The site on the RelE/StbE family addiction module toxin posed a problem of charge and shape. Its strands and loops were crowded with arginines and lysines, whose long, flexible side chains end in positive charges, interspersed with glycines and tyrosines.

Target sequence: MKQVIFKKQPLKFLQKLDVKTKQRIINAIYSLPDGDVKPLRGYHPYKRLRIGPYRVIFDESGCIYTIMKIGSRGDVYK

Starting minibinder, 92 residues: GLEADIERLKELADRAQAVLDSPDVASRRSKRIARILRREFFPLFRKTYRDLIRIYRETGTMSEKEFYLKLDMILDFRDDMIDIHRKVQNAQ

Folding the sequences together gives this model.
Amino acid sequence: MKQVIFKKQPLKFLQKLDVKTKQRIINAIYSLPDGDVKPLRGYHPYKRLRIGPYRVIFDESGCIYTIMKIGSRGDVYK
Amino acid sequence: GLEADIERLKELADRAQAVLDSPDVASRRSKRIARILRREFFPLFRKTYRDLIRIYRETGTMSEKEFYLKLDMILDFRDDMIDIHRKVQNAQ
């Protein structure tokens, strides 16, 4: 059974988005581990989920996905 | 410098995505994207990648964490452009 936990920054980011974009990102997060996922070297051991122009940085520990950061393709790495 | 070049890569990636999402005719979109990639994005990417490695290895001014964060970022831009190129080719 999968559990998704959101940190503060991802929740604030999602609140600013239009309904369609928010739903697109949320659906992709809840489809983890499926999707365009790659490990990160600068944020080891976190991984990055790509959704169009958006990126989600997350930690995966067993069945728990902790959403650390959401941003645009460049901003998320800062 | 390196920071400006990285920002330019982001701008080019955003521009290519906007062309992909436009309501234009598929052949026109493909030509515009190919032009952005060939003339601007990939030449700048090669320079930026080379400069990033040189600064890290040769100057001692960049931490390992900073190096890998920047590397993750520009490789992400590159992967985006490869995917966009494939999408316009598959739409043909």

All structures and outcomes were computed rather than measured, so every verdict on binding is a prediction from a modeled interface. The binder met the target with helices 1 and 3. Each design was made from, and compared with, the best sequence so far, called the working design.

## Design 1

The variant with Q to D at position 17, D to K at position 21 and Y to K at position 49 gained predicted binding strength over the start. On helix 1, Q17 had only grazed target R73, whereas D17 formed a salt bridge with it. Positions 21 and 49 made no lasting contact before or after, so the bridge was the likeliest contributor, though it was not tested alone. This became the working design.

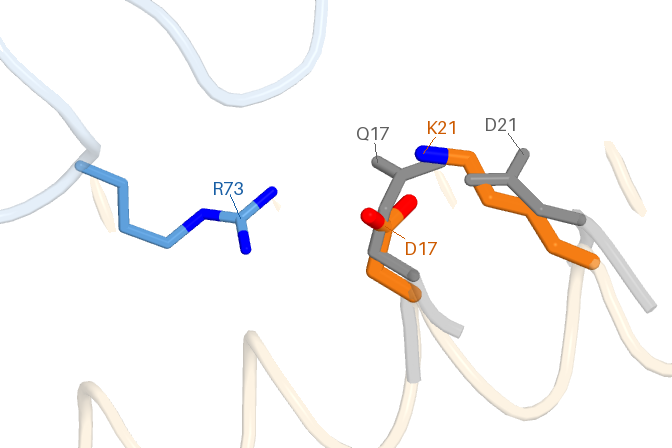
Q to D at position 17 and D to K at position 21 are shown with target R73, with old side chains gray, new ones orange and target residues blue. Dashes in these pictures mark polar contacts in a single prediction; a bond that most other predictions lack is treated as absent in the text.

## Design 2

With K to S at position 10, D to P at position 17 and L to F at position 69, the target was predicted to be held far more weakly. Target R73 lost both K10's packing and the D17 bridge, and proline may have distorted helix 1. On helix 3, L69 had rested on target G42 and Y43, but F69 lay against target Y77 instead. The edits were dropped.

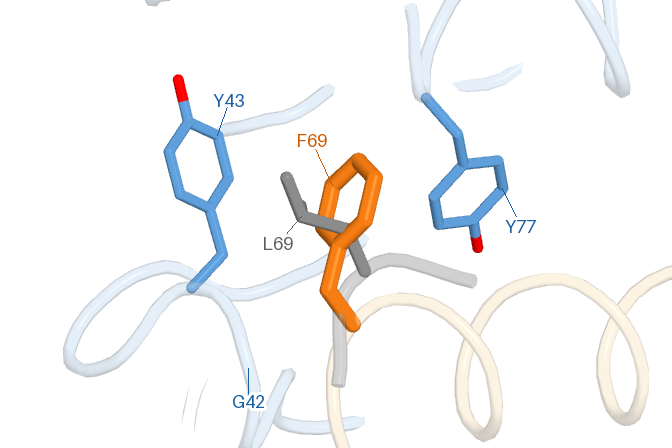
L to F at position 69 is shown with target G42, Y43 and Y77.

## Design 3

Introducing D to G at position 14 and D to K at position 79 weakened predicted binding. G14 gave up a salt bridge to target R73. K79 leaned on target R50 but lost aspartate's backbone hydrogen bond to it and its bridge to target K38. A positive charge probably suited this basic patch poorly. Neither edit was kept.

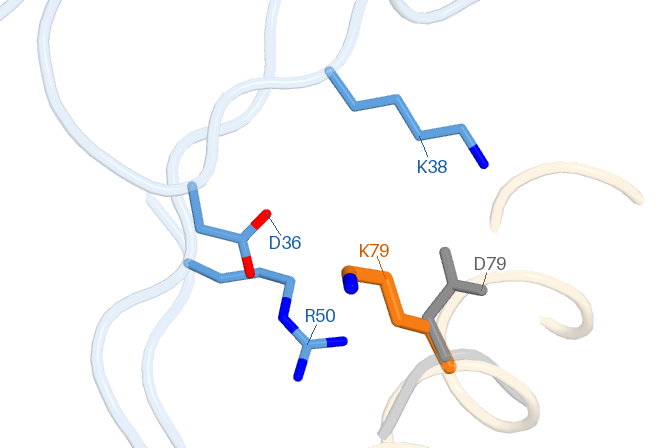
D to K at position 79 is shown with target D36, K38 and R50.

## Design 4

The variant with L to Y at position 69, M to L at position 73 and D to E at positions 76 and 80 lost much of the working design's predicted strength. D76 had paired with target R48 and R55, and D80 with target R50, R55 and R73. Glutamate preserves charge but adds length, which may have spoiled the fit. No reliable binding mode emerged to check this, and the design was discarded.

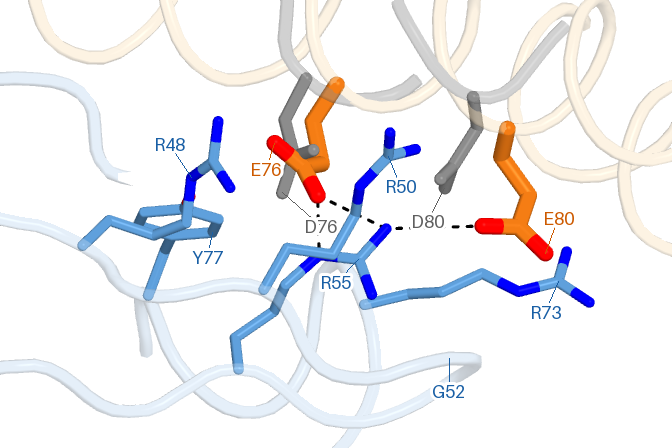
D to E at positions 76 and 80 is shown with target R48, R50, R55, R73 and Y77.

## Design 5

With D to T at position 14 and P to R at position 43, the target was predicted to be held more tightly. T14 surrendered the bridge to target R73, but D17 now packed against that arginine, and K10 paired with target D75 despite nearing target K78. Position 43 stayed off the interface, although removing proline may have steadied helix 2. The contacts did not settle which edit helped, and both were carried forward.

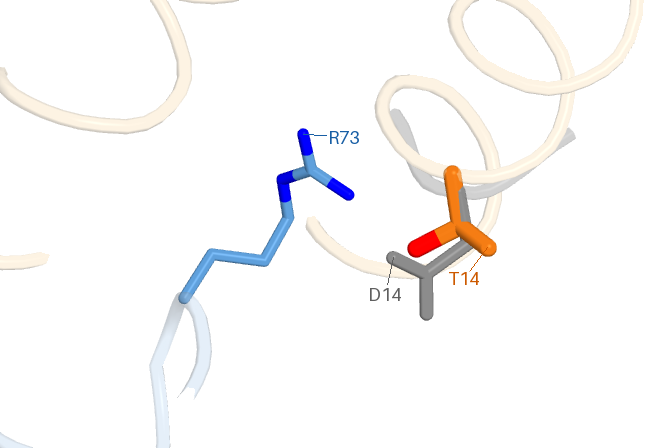
D to T at position 14 is shown with target R73.

## Design 6

Introducing D to G at position 17 and I to K at position 84 sharply weakened predicted binding, and the complex could not be modeled with confidence. Glycine removed the side chain that had packed and paired with target R73, while lysine put a like charge where I84 had brushed it. Either could have hurt, and neither was kept.

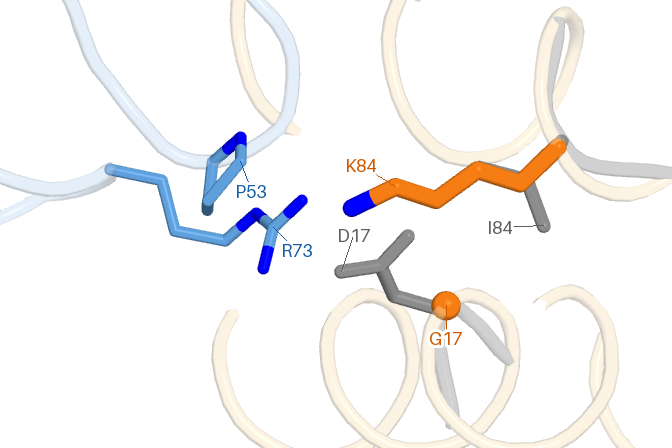
D to G at position 17 and I to K at position 84 are overlaid on the earlier pose, with target P53 and R73.

## Design 7

The variant with D to W at positions 17 and 76 and L to D at position 69 lost a great deal of predicted strength and was set aside. Its placement was uncertain. Bulky tryptophans could not replace the bridges to target R73 and R55, and aspartate was presumably a poor substitute for leucine against target G42 and Y43.

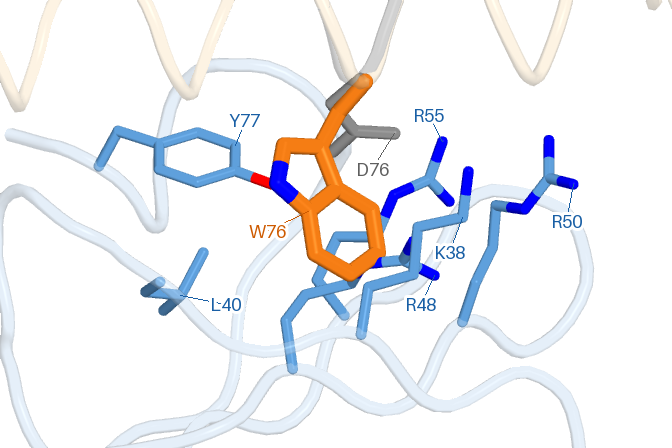
D to W at position 76 is overlaid on the earlier pose, with target R48, R50, R55 and Y77.

## Design 8

With A to V at position 13, E to K at position 64, K to Q at position 65 and Y to L at position 68, the predicted hold on the target tightened. The larger V13 packed against target R73, which alanine had scarcely reached, and Q65 turned a glancing contact into a hydrogen bond to the backbone of target G42. L68 lost tyrosine's hydrogen bond to target R41 but kept the packing, and D72 gained a bridge to that arginine. Position 64 remained out of contact. The benefit may have been shared, and all four edits entered the working design.

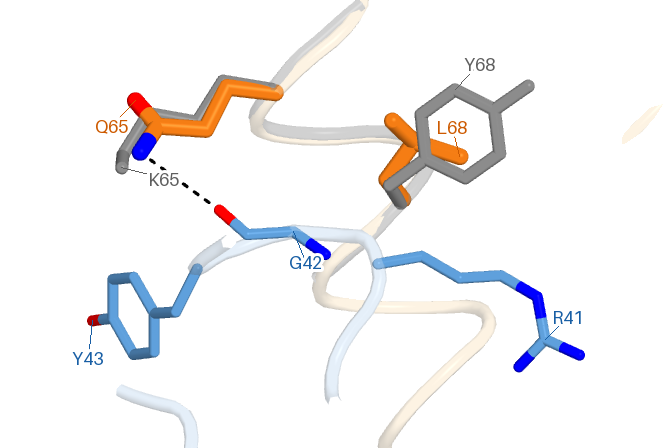
Y to L at position 68 and K to Q at position 65 are shown with target R41, G42 and Y43.

## Design 9

Introducing L to I at position 69 and D to S at position 80 greatly weakened predicted binding. The binder sat differently, with I69 against target R73 and G74 rather than G42 and Y43. S80 retained none of the bridges to target R50, R55 and R73, suggesting a lost anchor. The edits were dropped.

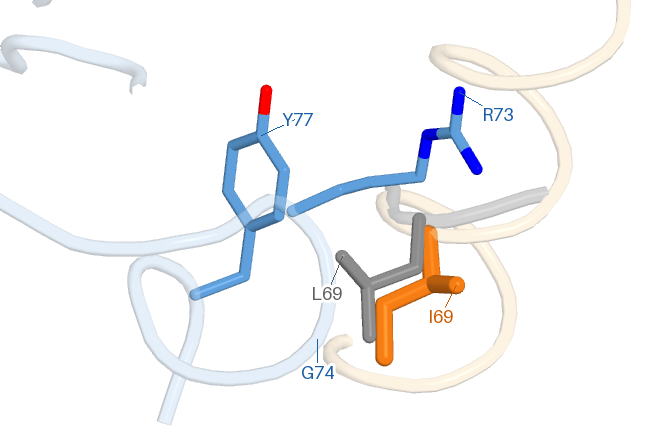
L to I at position 69 is shown with target R73, G74 and Y77, the old binder overlaid on the new pose.

## Design 10

The variant with E to D at position 7, D to E at position 17, L to F at position 68 and F to L at position 77 fell far below the working design in predicted strength. D7 lost a marginal contact with target K78, while E17 still bridged to target R73. F68 still lay on target R41, but D72 lost its packing and bridge there, perhaps through crowding. The smaller L77 reached target R73 but no longer G74. None was retained.

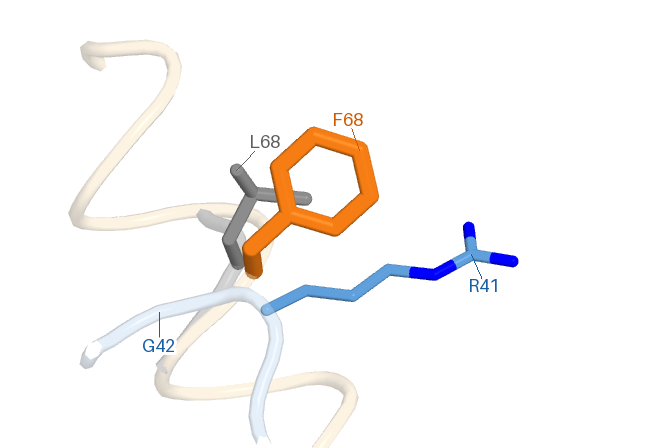
L to F at position 68 is shown with target R41 and G42.

## Design 11

With T to Q at position 14 and D to T at position 76, the predicted hold was far weaker, and no dependable arrangement was found. T14 had hardly met target R73, whereas D76 had bridged target R48 and R55 and hydrogen-bonded to target Y77. Losing that carboxylate was the more probable cause. The working design stood.

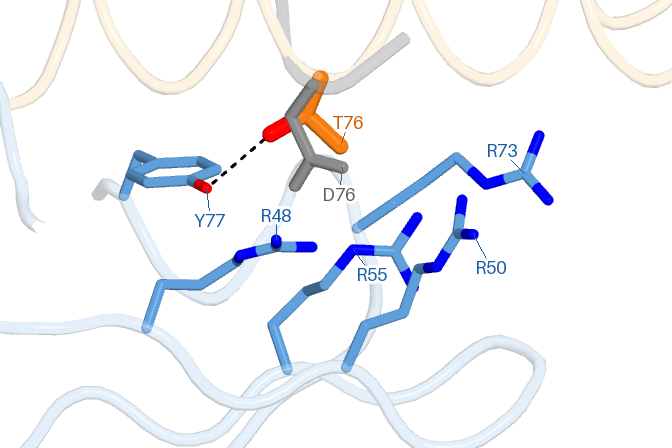
D to T at position 76 is shown with target R48, R55 and Y77.

## Design 12

Introducing K to N at position 10, L to A at position 68, D to P at position 76 and D to S at position 83 severely weakened predicted binding and left the binder's placement unresolved. D83 had been peripheral, but the other edits removed partners of target D75, R41, R48 and R55. Proline may also have disrupted helix 3. The design was discarded.

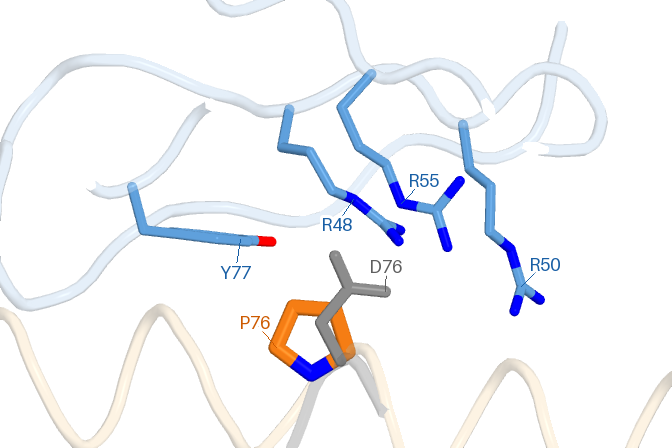
D to P at position 76 is overlaid on the earlier pose, with target R48, R50, R55 and Y77.

## Design 13

The variant with K to L at position 10, F to I at position 77, D to G at position 79 and D to L at position 83 lost predicted strength. L10 traded the bridge to target D75 for packing on target R73 and G74, which I77 largely vacated. G79 made a backbone hydrogen bond to target R50 but could not pair with target K38, and position 83 still only skimmed target R50. The new contacts apparently did not repay the losses, and the edits were dropped.

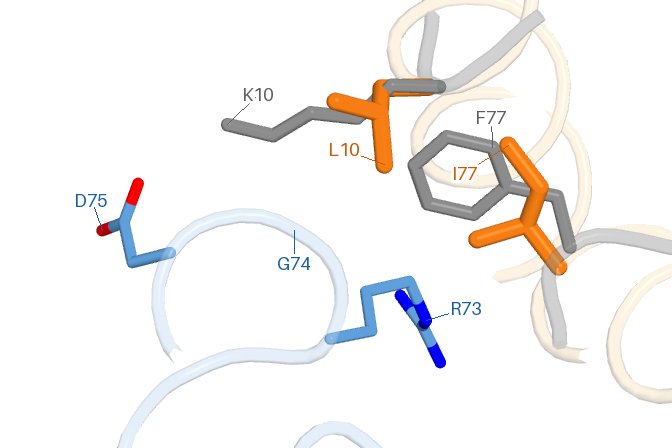
K to L at position 10 and F to I at position 77 are shown with target R73, G74 and D75.

## Design 14

With D to I at position 17, L to F at position 68 and L to K at position 69, the target was predicted to be held much more weakly. No trustworthy complex resulted. Isoleucine could not keep the bridge to target R73, and lysine brought a probably unwelcome charge to the target's R41–Y43 loop, where the leucines had packed. Nothing was carried forward.

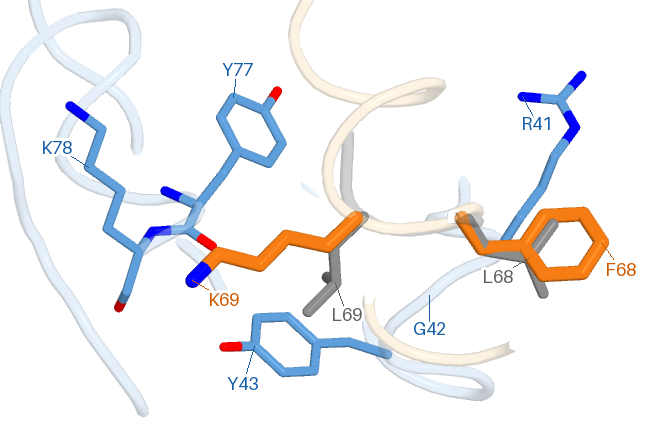
L to F at position 68 and L to K at position 69 are overlaid on the earlier pose, with target R41, G42 and Y43.

## Design 15

Introducing D to Y at position 17, D to F at position 72, M to Q at position 73 and D to M at position 76 greatly weakened predicted binding. The binder shifted, plausibly because the aspartates no longer tied it to the target's arginines. Y17 met target Y77, Q73 left target G74 and Y77, and F72 and M76 settled on a patch including target I57 and K69. The design was rejected.

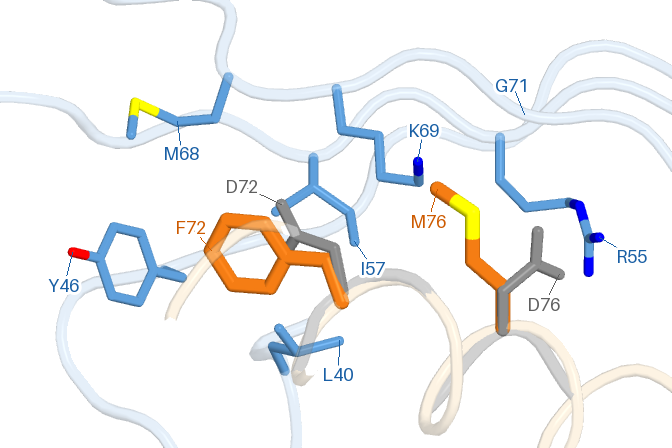
D to F at position 72 and D to M at position 76 are shown with target L40, R55, I57 and K69, the old binder overlaid on the new pose.

## Design 16

The variant with R to K at position 57, Q to E at position 65, L to Y at position 68 and H to F at position 85 lost predicted strength and was not kept. Positions 57 and 85 stayed off the interface. E65, lacking glutamine's amide donor, lost the hydrogen bond to target G42. Y68 regained its hydrogen bond to target R41, but D72 lost its packing and bridge there, as it had alongside F68 in design 10.

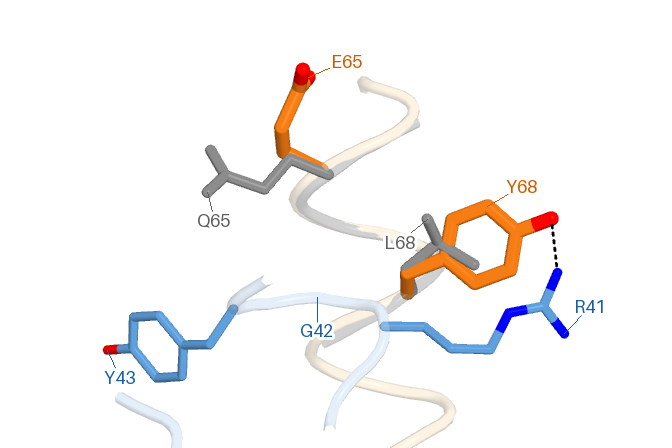
L to Y at position 68 and Q to E at position 65 are shown with target R41, G42 and Y43.

## What the predictions favored

Design 8, which included the edits of designs 1 and 5, was the best overall, with a confidently modeled interface and far better predicted binding than the start.

Final sequence: GLEADIERLKELVTRADAVLKSPDVASRRSKRIARILRREFFRLFRKTKRDLIRIYRETGTMSKQEFLLKLDMILDFRDDMIDIHRKVQNAQ

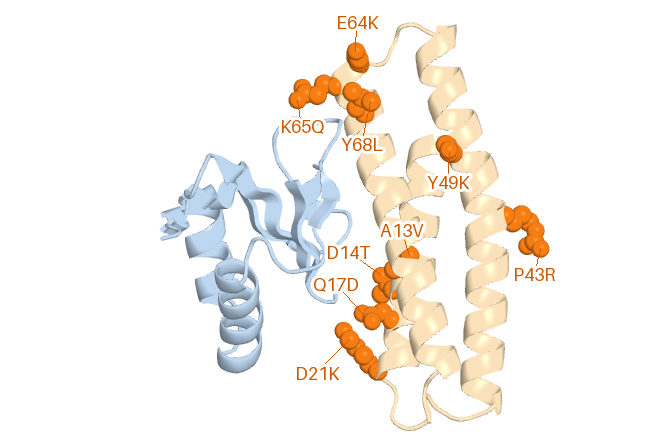
The final complex is shown with the target pale blue, the binder pale orange and side chains that differ from the start as orange spheres.

The predictions favored aspartates along binder helix 3, with D72 facing target R41, D76 facing target R48 and R55, D79 facing target K38, and D80 facing target R50, R55 and R73. Beside them, nonpolar L69, M73 and F77 covered the target's glycines and tyrosines. Q65 supplied a hydrogen bond to the target backbone, and leucine at position 68 seemed to accommodate the D72 bridge better than an aromatic ring. On helix 1, V13 and acidic D17 engaged target R73, and K10 paired with target D75.

Although edits were never tested singly, the predictions argued against replacing L69, D76 or D80, even with similar residues, against prolines in the contacting helices, and against new positive charges facing the target's arginines.